User: The target is an HNH endonuclease family protein from Streptomyces, possibly just one domain of it.

Target sequence: MCIESRKEVQITRDDVLRRDLTELREGDRNRCVVLSGVLLDPYTGKRIPYTYRRASQIQTDHVVALGAAWRAGAYAWTPQRRLEYANDLDVLLAVDKQTNQDKGSRTADKWRPPRRAYWCEYARRCTGIKAKYALSVTGPEKRALQEMLADCPQ

Starting nanobody, numbered sequentially rather than by an antibody scheme: QVQLQESGGGLVQAGGSLRLSCAASGRTENIVVMGWFRKAPGKEREFVAAILLEDDEFYYADSVKGRFAFSRDNAKNTVYLQMNSLKPEDTAVYYCVAEELNPDNDHPGVLYIYWGQGTQVTVSS

A model of the two together, with the target as the first chain:
């Protein structure tokens, strides 16, 4: 985590990019700023370049989306708890912009990553996030996650 | 950047009604939640009501269900809280809140939370 990130909201994207990009280049004067790198997109498998202050095809996805978390119980949280969720690096993932927009706030029963090789990890992340934050899961969502977890080697 | 302008508070007798409004201006296209919280003296800020804009779904605290009705004006980026059957325990400063999901790939940060300045609601017995 970047030491200059005491205003956590303003730097969360750079923390996600720093974690998830390869071939990373940071700012000479401000090492909290990611200047460039390459995403191996977990949702599609595509190699996506990133350059600071240029139009980007990379978005930070909440793996369990804010809307999904809202419906699963987050509507009753304090605004501070929702802010904690929104900026939690365990929840966030750098992904392809178009794929993230296609996903929207849908749960696993309504949307899955196009790259099946990621289904195991996607389901592990969804399950882990919901456990961490005590979020509810619907019957259809649970069945979908269980199907995806069947792809896991263990 | 989002600005919230609240109005409609005041003094009312128990059993009465008030209608709060909150107008959002500025960069409003990325607001995902609008809602109301309240703070009574000696108590923590408490959730009252909110809307998840993508689903147009309304959520209420149990303490206000059936008495308060949340609504919005599509044309004005404005939400309303109709408060009926008011009780002395509803006395509080009511705050409008908006949550903006930052779609901007050029800026750090993911979520911004905006608060209004609050409007006093006082319910006399």
């Amino acid at each position: 985590m970047c030491i200059e990130s005491r205003k956590e909201v303003q730097i969360t994207r750079d923390d996600v990019l720093r974690r998830d990009l390869t071939e990373l280049r940071e700012g000479d004067r401000n090492r909290c700023v990611v200047l460039s790198g390459v995403l191996l997109d977990p949702y599609t498998g595509k190699r996506i370049p990133y350059t600071y202050r240029r139009a980007s095809q990379i978005q930070t996805d909440h793996v369990v989306a804010l809307g999904a978390a809202w419906r699963a119980g987050a509507y009753a949280w304090t605004p501070q708890r929702r802010l904690e969720y929104a900026n939690d690096l365990d929840v966030l993932l750098a992904v392809d912009k178009q794929t993230n927009q296609d996903k929207g706030s849908r749960t696993a029963d309504k949307w899955r990553p196009p790259r099946r090789a990621y289904w195991c990890e996607y389901a592990r992340r969804c399950t882990g996030i919901k456990a961490k934050y005590a979020l509810s899961v619907t019957g259809p969502e649970k069945r979908a996650l269980q199907e995806m977890l069947a792809d896991c080697p263990q | 950047q989002v600005q919230l302008q609240e109005s409609g508070g005041g003094l009312v007798q128990a059993g009465g009604s008030l209608r709060l409004s909150c107008a959002a201006s500025g960069r409003t296209e990325n607001i995902v939640v609008m809602g109301w919280f309240r703070k009574a003296p000696g108590k923590e800020r408490e959730f009252v009501a909110a809307i998840l804009l993508e689903d147009d779904e309304f959520y209420y605290a149990d303490s206000v269900k059936g008495r308060f009705a949340f609504s919005r004006d599509n044309a004005k980026n404005t939400v309303y809280l109709q408060m009926n059957s008011l009780k002395p325990e509803d006395t509080a400063v009511y705050y409008c809140v908006a949550e903006e999901l930052n779609p901007d790939n050029d800026h750090p940060g993911v979520l911004y939370i905006y608060w209004g300045q609050g409007t006093q609601v006082t319910v006399s017995s």

Advisor: All structures and binding effects here are computed predictions, not experimental measurements.

User: What does the first round, Leu52Asn + Glu54Gln in the binder's CDR2, do?

Advisor: Leu52 rests against the target's Trp70 and Arg71, while Glu54 forms a salt bridge with that arginine and a hydrogen bond to target Ser105. The pair is predicted to impair binding severely. No reliable pose emerges, plausibly because hydrophobic packing and a charge pair disappear together.

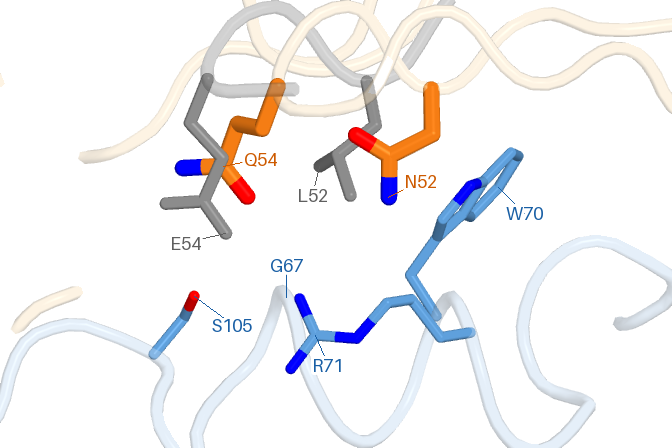
Leu52Asn + Glu54Gln near target Trp70, Arg71 and Ser105, with old side chains gray, new ones orange and target residues blue. The close-ups each come from a single predicted structure, whose polar contacts are dashed; the discussion ignores those that don't recur across predictions.

User: What about Glu54Tyr + Pro103Asn?

Advisor: Glu54 pairs with target Arg71, and Pro103 in CDR3 has no lasting contact. This variant is expected to be a weaker binder. Its placement is uncertain, but tyrosine cannot form the salt bridge, and losing proline may loosen the loop.

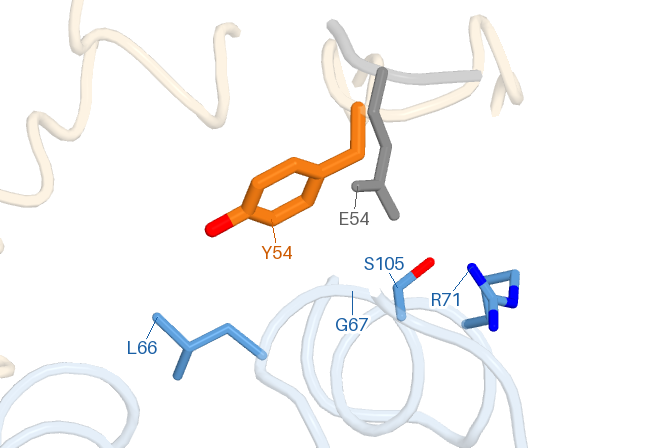
Glu54Tyr near target Arg71 and Ser105.

User: And Glu99Ser + Pro108Thr, both in CDR3?

Advisor: Glu99 lies against target Arg82 in a salt bridge, while Pro108 grazes the target's Val9, Thr12 and Arg13. These edits are predicted to be very harmful. The complex is left undefined, perhaps because serine is too short and lacks the charge to hold Arg82.

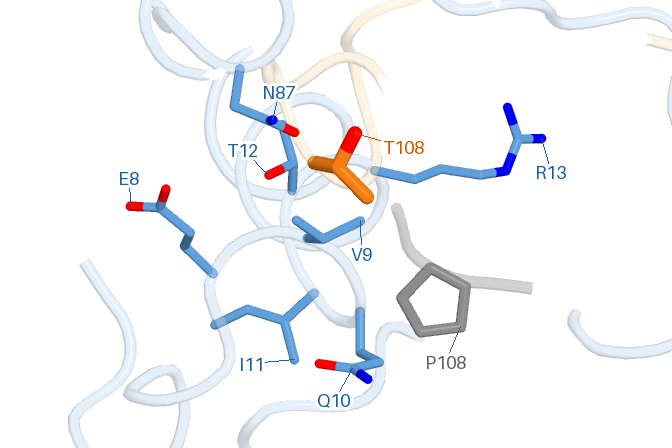
Pro108Thr laid onto the earlier pose, near target Val9, Thr12 and Arg13.

User: How does Ala50Gly + Glu99Lys fare?

Advisor: Ala50 in CDR2 touches target Trp70, and Glu99 is Arg82's partner. A much weaker binder is expected, with no dependable pose. Lysine probably repels the arginine, while glycine removes the methyl group that meets the tryptophan.

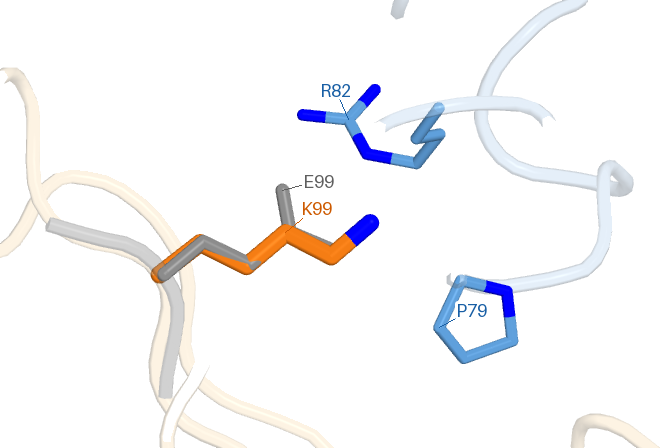
Glu99Lys laid onto the earlier pose, near target Pro79 and Arg82.

User: What happens with Leu101Val + Gly109Asp in CDR3?

Advisor: Leu101 only brushes target Leu66, and Gly109 has no steady partner. The edits are predicted to be harmless but bring no clear gain. Val101 still brushes Leu66, and Asp109 meets target His62. The binder's Phe37 and Leu111 also gain contacts with target Thr78 and Arg82, respectively, though apparently to little effect. The starting nanobody remains the working design.

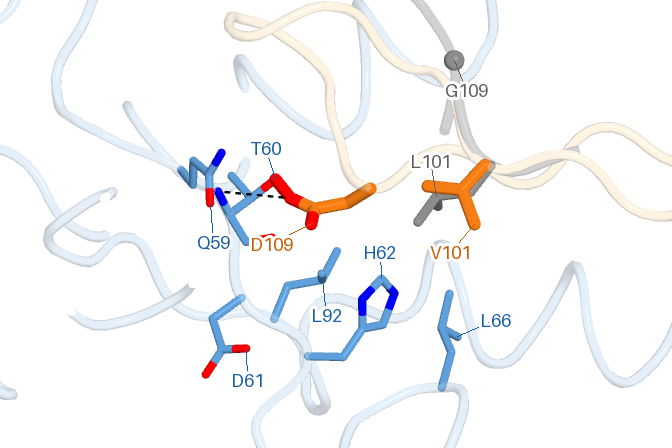
Gly109Asp + Leu101Val near target His62 and Leu66, with the old binder laid onto the new pose.

User: What of Leu52Asp + Glu54Asp?

Advisor: Leu52 covers target Trp70 and Arg71, and Glu54 reaches Arg71 and Ser105. Binding is predicted to be greatly impaired, and no credible arrangement appears. Negative charge near Arg71 seems insufficient: Asp54 has less reach, and Asp52 would put a carboxylate against an aromatic ring.

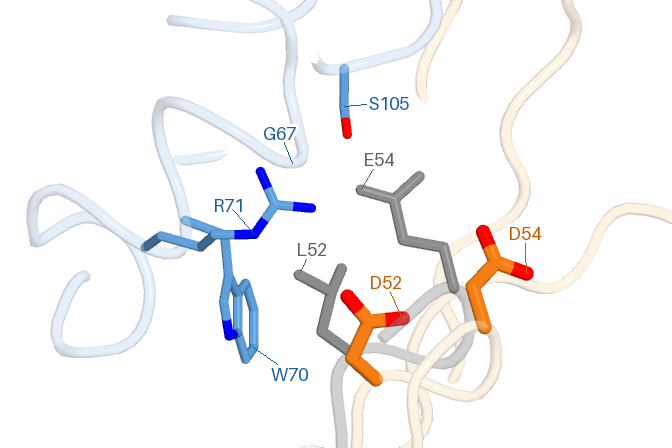
Leu52Asp + Glu54Asp laid onto the earlier pose, near target Trp70, Arg71 and Ser105.

User: How about Asp106Pro + Ile113Ala in CDR3?

Advisor: Asp106 makes no consistent contact, whereas Ile113 sits on target Pro79. The combination is predicted to be highly harmful, leaving the pose unresolved. Alanine may be too small to cover Pro79, or the new proline may distort the loop.

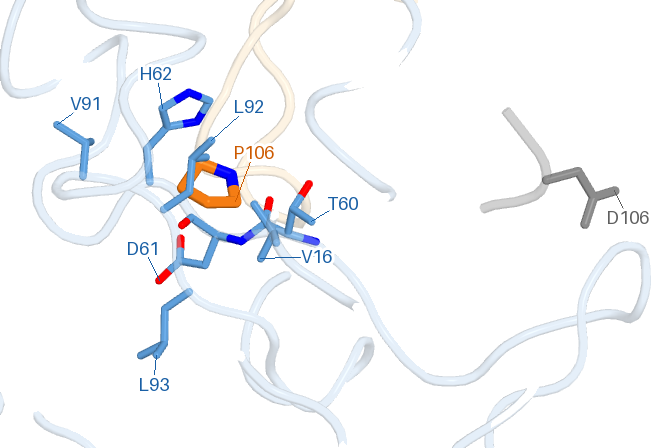
Asp106Pro laid onto the earlier pose, near target Thr60, His62 and Leu92.

User: And Tyr59Trp + Asn105Glu?

Advisor: The binder's Tyr59, in CDR2, leans on target Trp70 and Tyr75, and its Asn105, in CDR3, skims the target's Gln59. This design is expected to be a far weaker binder. Without a trustworthy pose the cause is unclear, though the larger ring might crowd the target's aromatics.

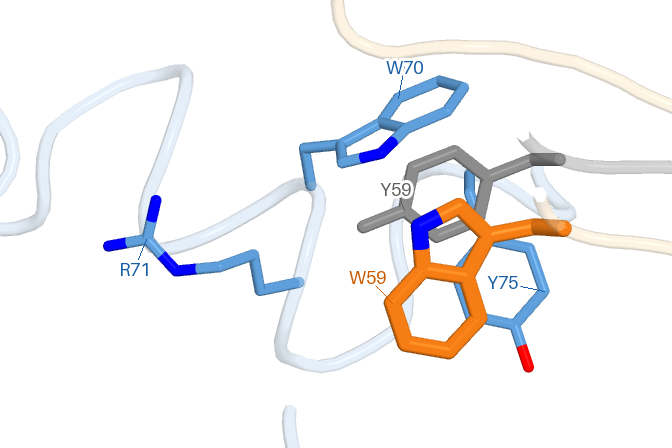
Tyr59Trp near target Trp70, Arg71 and Tyr75.

User: What does Pro108Ala + Val110Ile do in CDR3?

Advisor: Both old residues make only glancing contacts, Pro108 with target Val9, Thr12 and Arg13, and Val110 with target Val9, His62 and Asn87. The pair is predicted to improve binding and becomes the working design. Ile110 settles against Val9, Ala108 grazes target Thr60, and the binder's Phe37 picks up target Thr78. Isoleucine's extra carbon may fill a gap, though a more flexible loop could also contribute.

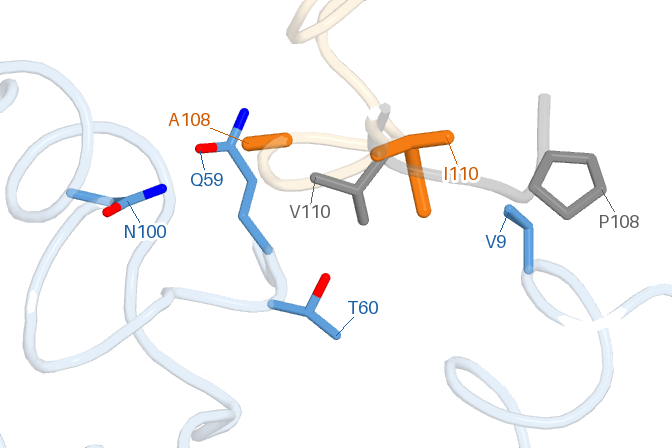
Pro108Ala + Val110Ile near target Val9 and Thr60, with the old binder laid onto the new pose.

User: From there, what about Val33Met + Tyr59Val?

Advisor: Val33 in CDR1 touches target Trp70, and Tyr59 spans Trp70 and Tyr75. The edits are predicted to be harmful. Met33 keeps its contact, but Val59 has no stable partner, probably for lack of reach. The binder shifts: its Phe37 leaves target Thr78, its Ala50 leaves Trp70, and its Glu54 loses the salt bridge to target Arg71.

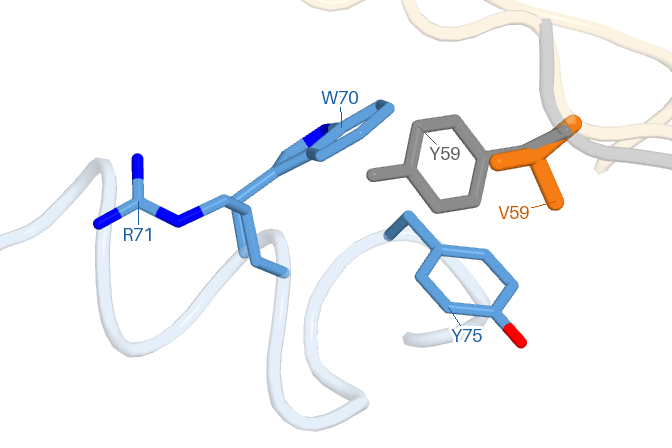
Tyr59Val near target Trp70, Arg71 and Tyr75.

User: And Leu52Tyr + Tyr59Glu?

Advisor: In the working design both old residues contact target Trp70, and Tyr59 also meets target Tyr75. A far weaker binder is expected. No convincing pose forms; tyrosine may be too bulky at 52, and a charge at 59 may suit the aromatic surface poorly.

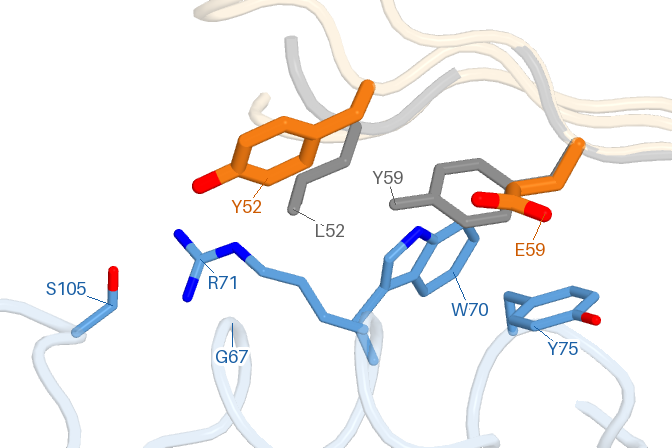
Leu52Tyr + Tyr59Glu laid onto the earlier pose, near target Trp70, Arg71 and Tyr75.

User: How does Glu57Asn + Tyr59Gln fare in CDR2?

Advisor: Glu57 has no regular partner, while Tyr59 lies across target Trp70 and Tyr75. This pair is predicted to be helpful and joins the working design. Asn57 hydrogen-bonds to Trp70, and Gln59 keeps both aromatic contacts. Neutral amides can lie against rings without the cost of burying a charge, which may explain the gain, but neither edit can be credited alone.

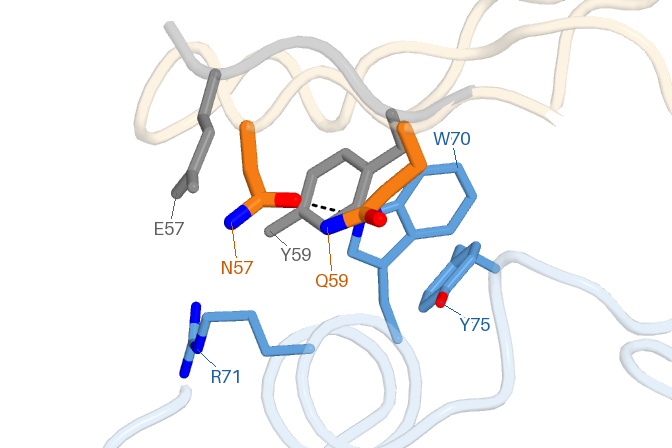
Tyr59Gln + Glu57Asn near target Trp70 and Tyr75.

User: What happens with Val33Leu + Glu99Leu?

Advisor: Val33 rests on target Trp70, and Glu99 pairs with target Arg82. The edits are predicted to impair binding sharply, with no settled pose. Leu99 cannot balance the arginine's charge, and Leu33 may crowd the tryptophan.

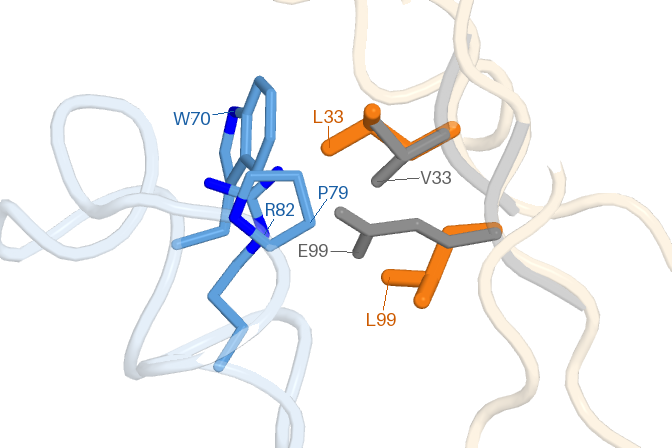
Glu99Leu + Val33Leu laid onto the earlier pose, near target Trp70 and Arg82.

User: And Glu54Tyr + Gln59Ile + Glu99Asp?

Advisor: Glu54 engages the target's Arg71 and Ser105, the binder's Gln59 meets Trp70 and Tyr75, and Glu99 holds Arg82. Together these edits are predicted to be very harmful, and the binder cannot be placed reliably. Tyr54 forfeits one salt bridge, the shorter Asp99 may strain the other, and branched Ile59 may fit the rings badly.

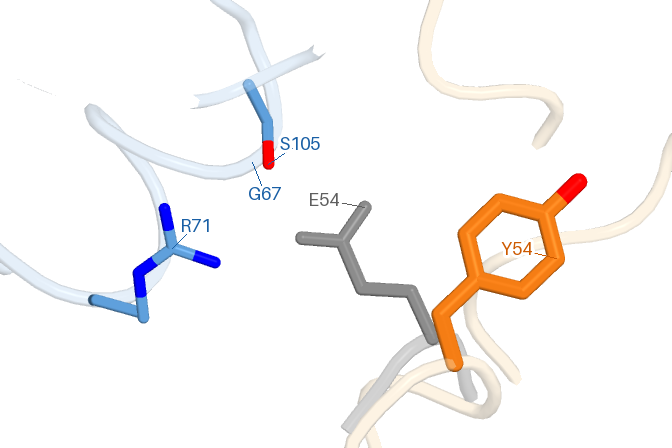
Glu54Tyr laid onto the earlier pose, near target Arg71 and Ser105.

User: What about Ile51Leu + Ile110Val?

Advisor: Ile51 in CDR2 has only faint contact with target Trp70, while Ile110 sits against target Val9. The result is expected to be a much weaker binder, without a clear pose. The contacts hardly explain so large a drop, since the starting nanobody also has Val110. Leu51 might disturb the support of CDR2.

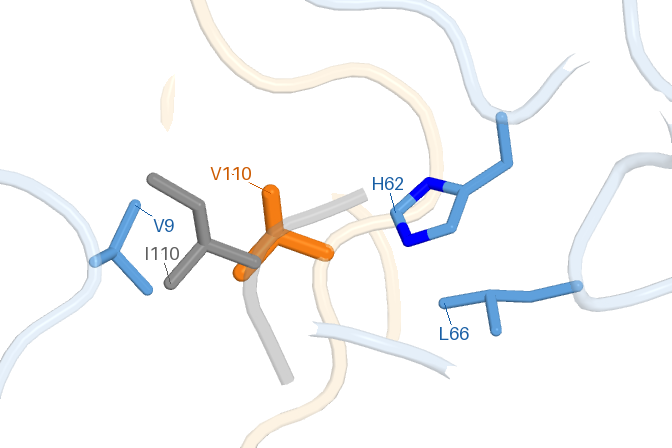
Ile110Val near target Val9, His62 and Leu66.

User: How does Asp106Gly + Ile110Tyr + Ile113Tyr do?

Advisor: Asp106 lacks a steady partner, Ile110 touches target Val9, and Ile113 covers target Pro79 and Leu83. This variant is expected to be a stronger binder and becomes the working design. The pose shifts, with Tyr110 nestling against the target's Thr12, Thr60, His62 and Leu92 and hydrogen-bonding to Thr60. Tyr113 spans target Pro79, Arg82 and Leu83, and Gly106 grazes target Arg13. The binder's Glu99 no longer lies against Arg82 but keeps the salt bridge. The broad rings probably cover more surface, and glycine may help the loop adjust, though their separate shares are unknown.

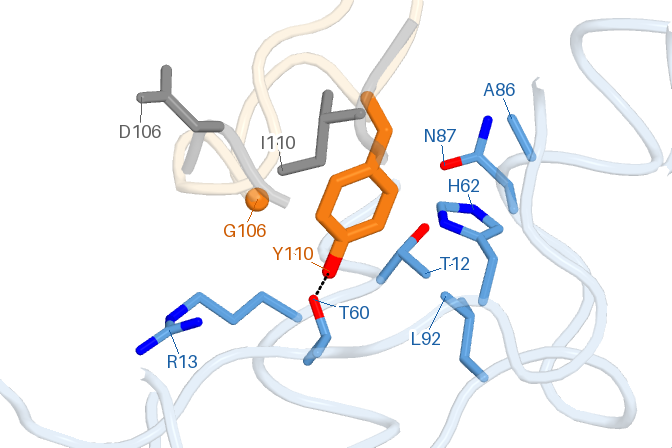
Ile110Tyr + Asp106Gly near target Thr12, Arg13, Thr60, His62 and Leu92.

User: Which design is best overall, and what does this target want?

Advisor: The best is this last working design, carrying Glu57Asn + Tyr59Gln + Asp106Gly + Pro108Ala + Val110Tyr + Ile113Tyr. It has a confidently modelled interface and is expected to be a much stronger binder than the start.

Final sequence: QVQLQESGGGLVQAGGSLRLSCAASGRTENIVVMGWFRKAPGKEREFVAAILLEDDNFQYADSVKGRFAFSRDNAKNTVYLQMNSLKPEDTAVYYCVAEELNPDNGHAGYLYYYWGQGTQVTVSS

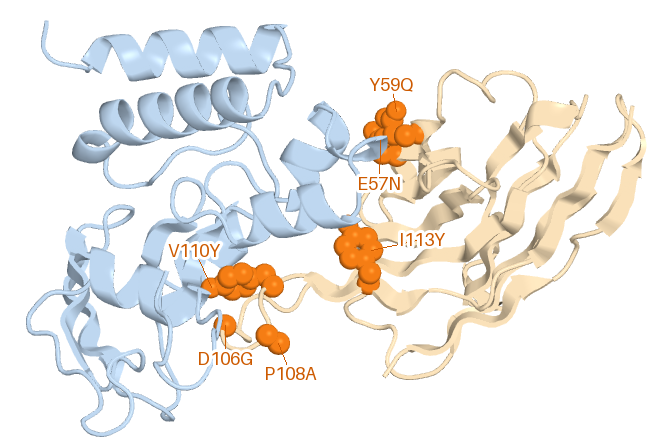
The final complex, with the target pale blue, the binder pale orange and side chains that differ from the start as orange spheres.

The predictions favor acidic partners for two helical arginines on the target: binder Glu54 and Asp55 for Arg71, and Glu99 for Arg82. Around target Trp70 and Tyr75, they favor modest hydrophobic side chains at binder positions 33 and 52, neutral amides at 57 and 59, and the framework's Phe47. In CDR3 they favor tyrosine at 110, by target Thr60 and His62, and at 113, which joins framework Phe37 and Trp115 around target Pro79. Binder Leu101 and Leu111 add nonpolar cover for target Leu66.

Every edit comes in combination, so the cautions are inferences. The predictions argue against shortening, neutralizing or reversing the binder's glutamates at 54 and 99, putting polar or bulky residues at 52, enlarging 33 or shrinking 113. They also disfavor tryptophan, glutamate and beta-branched residues at 59.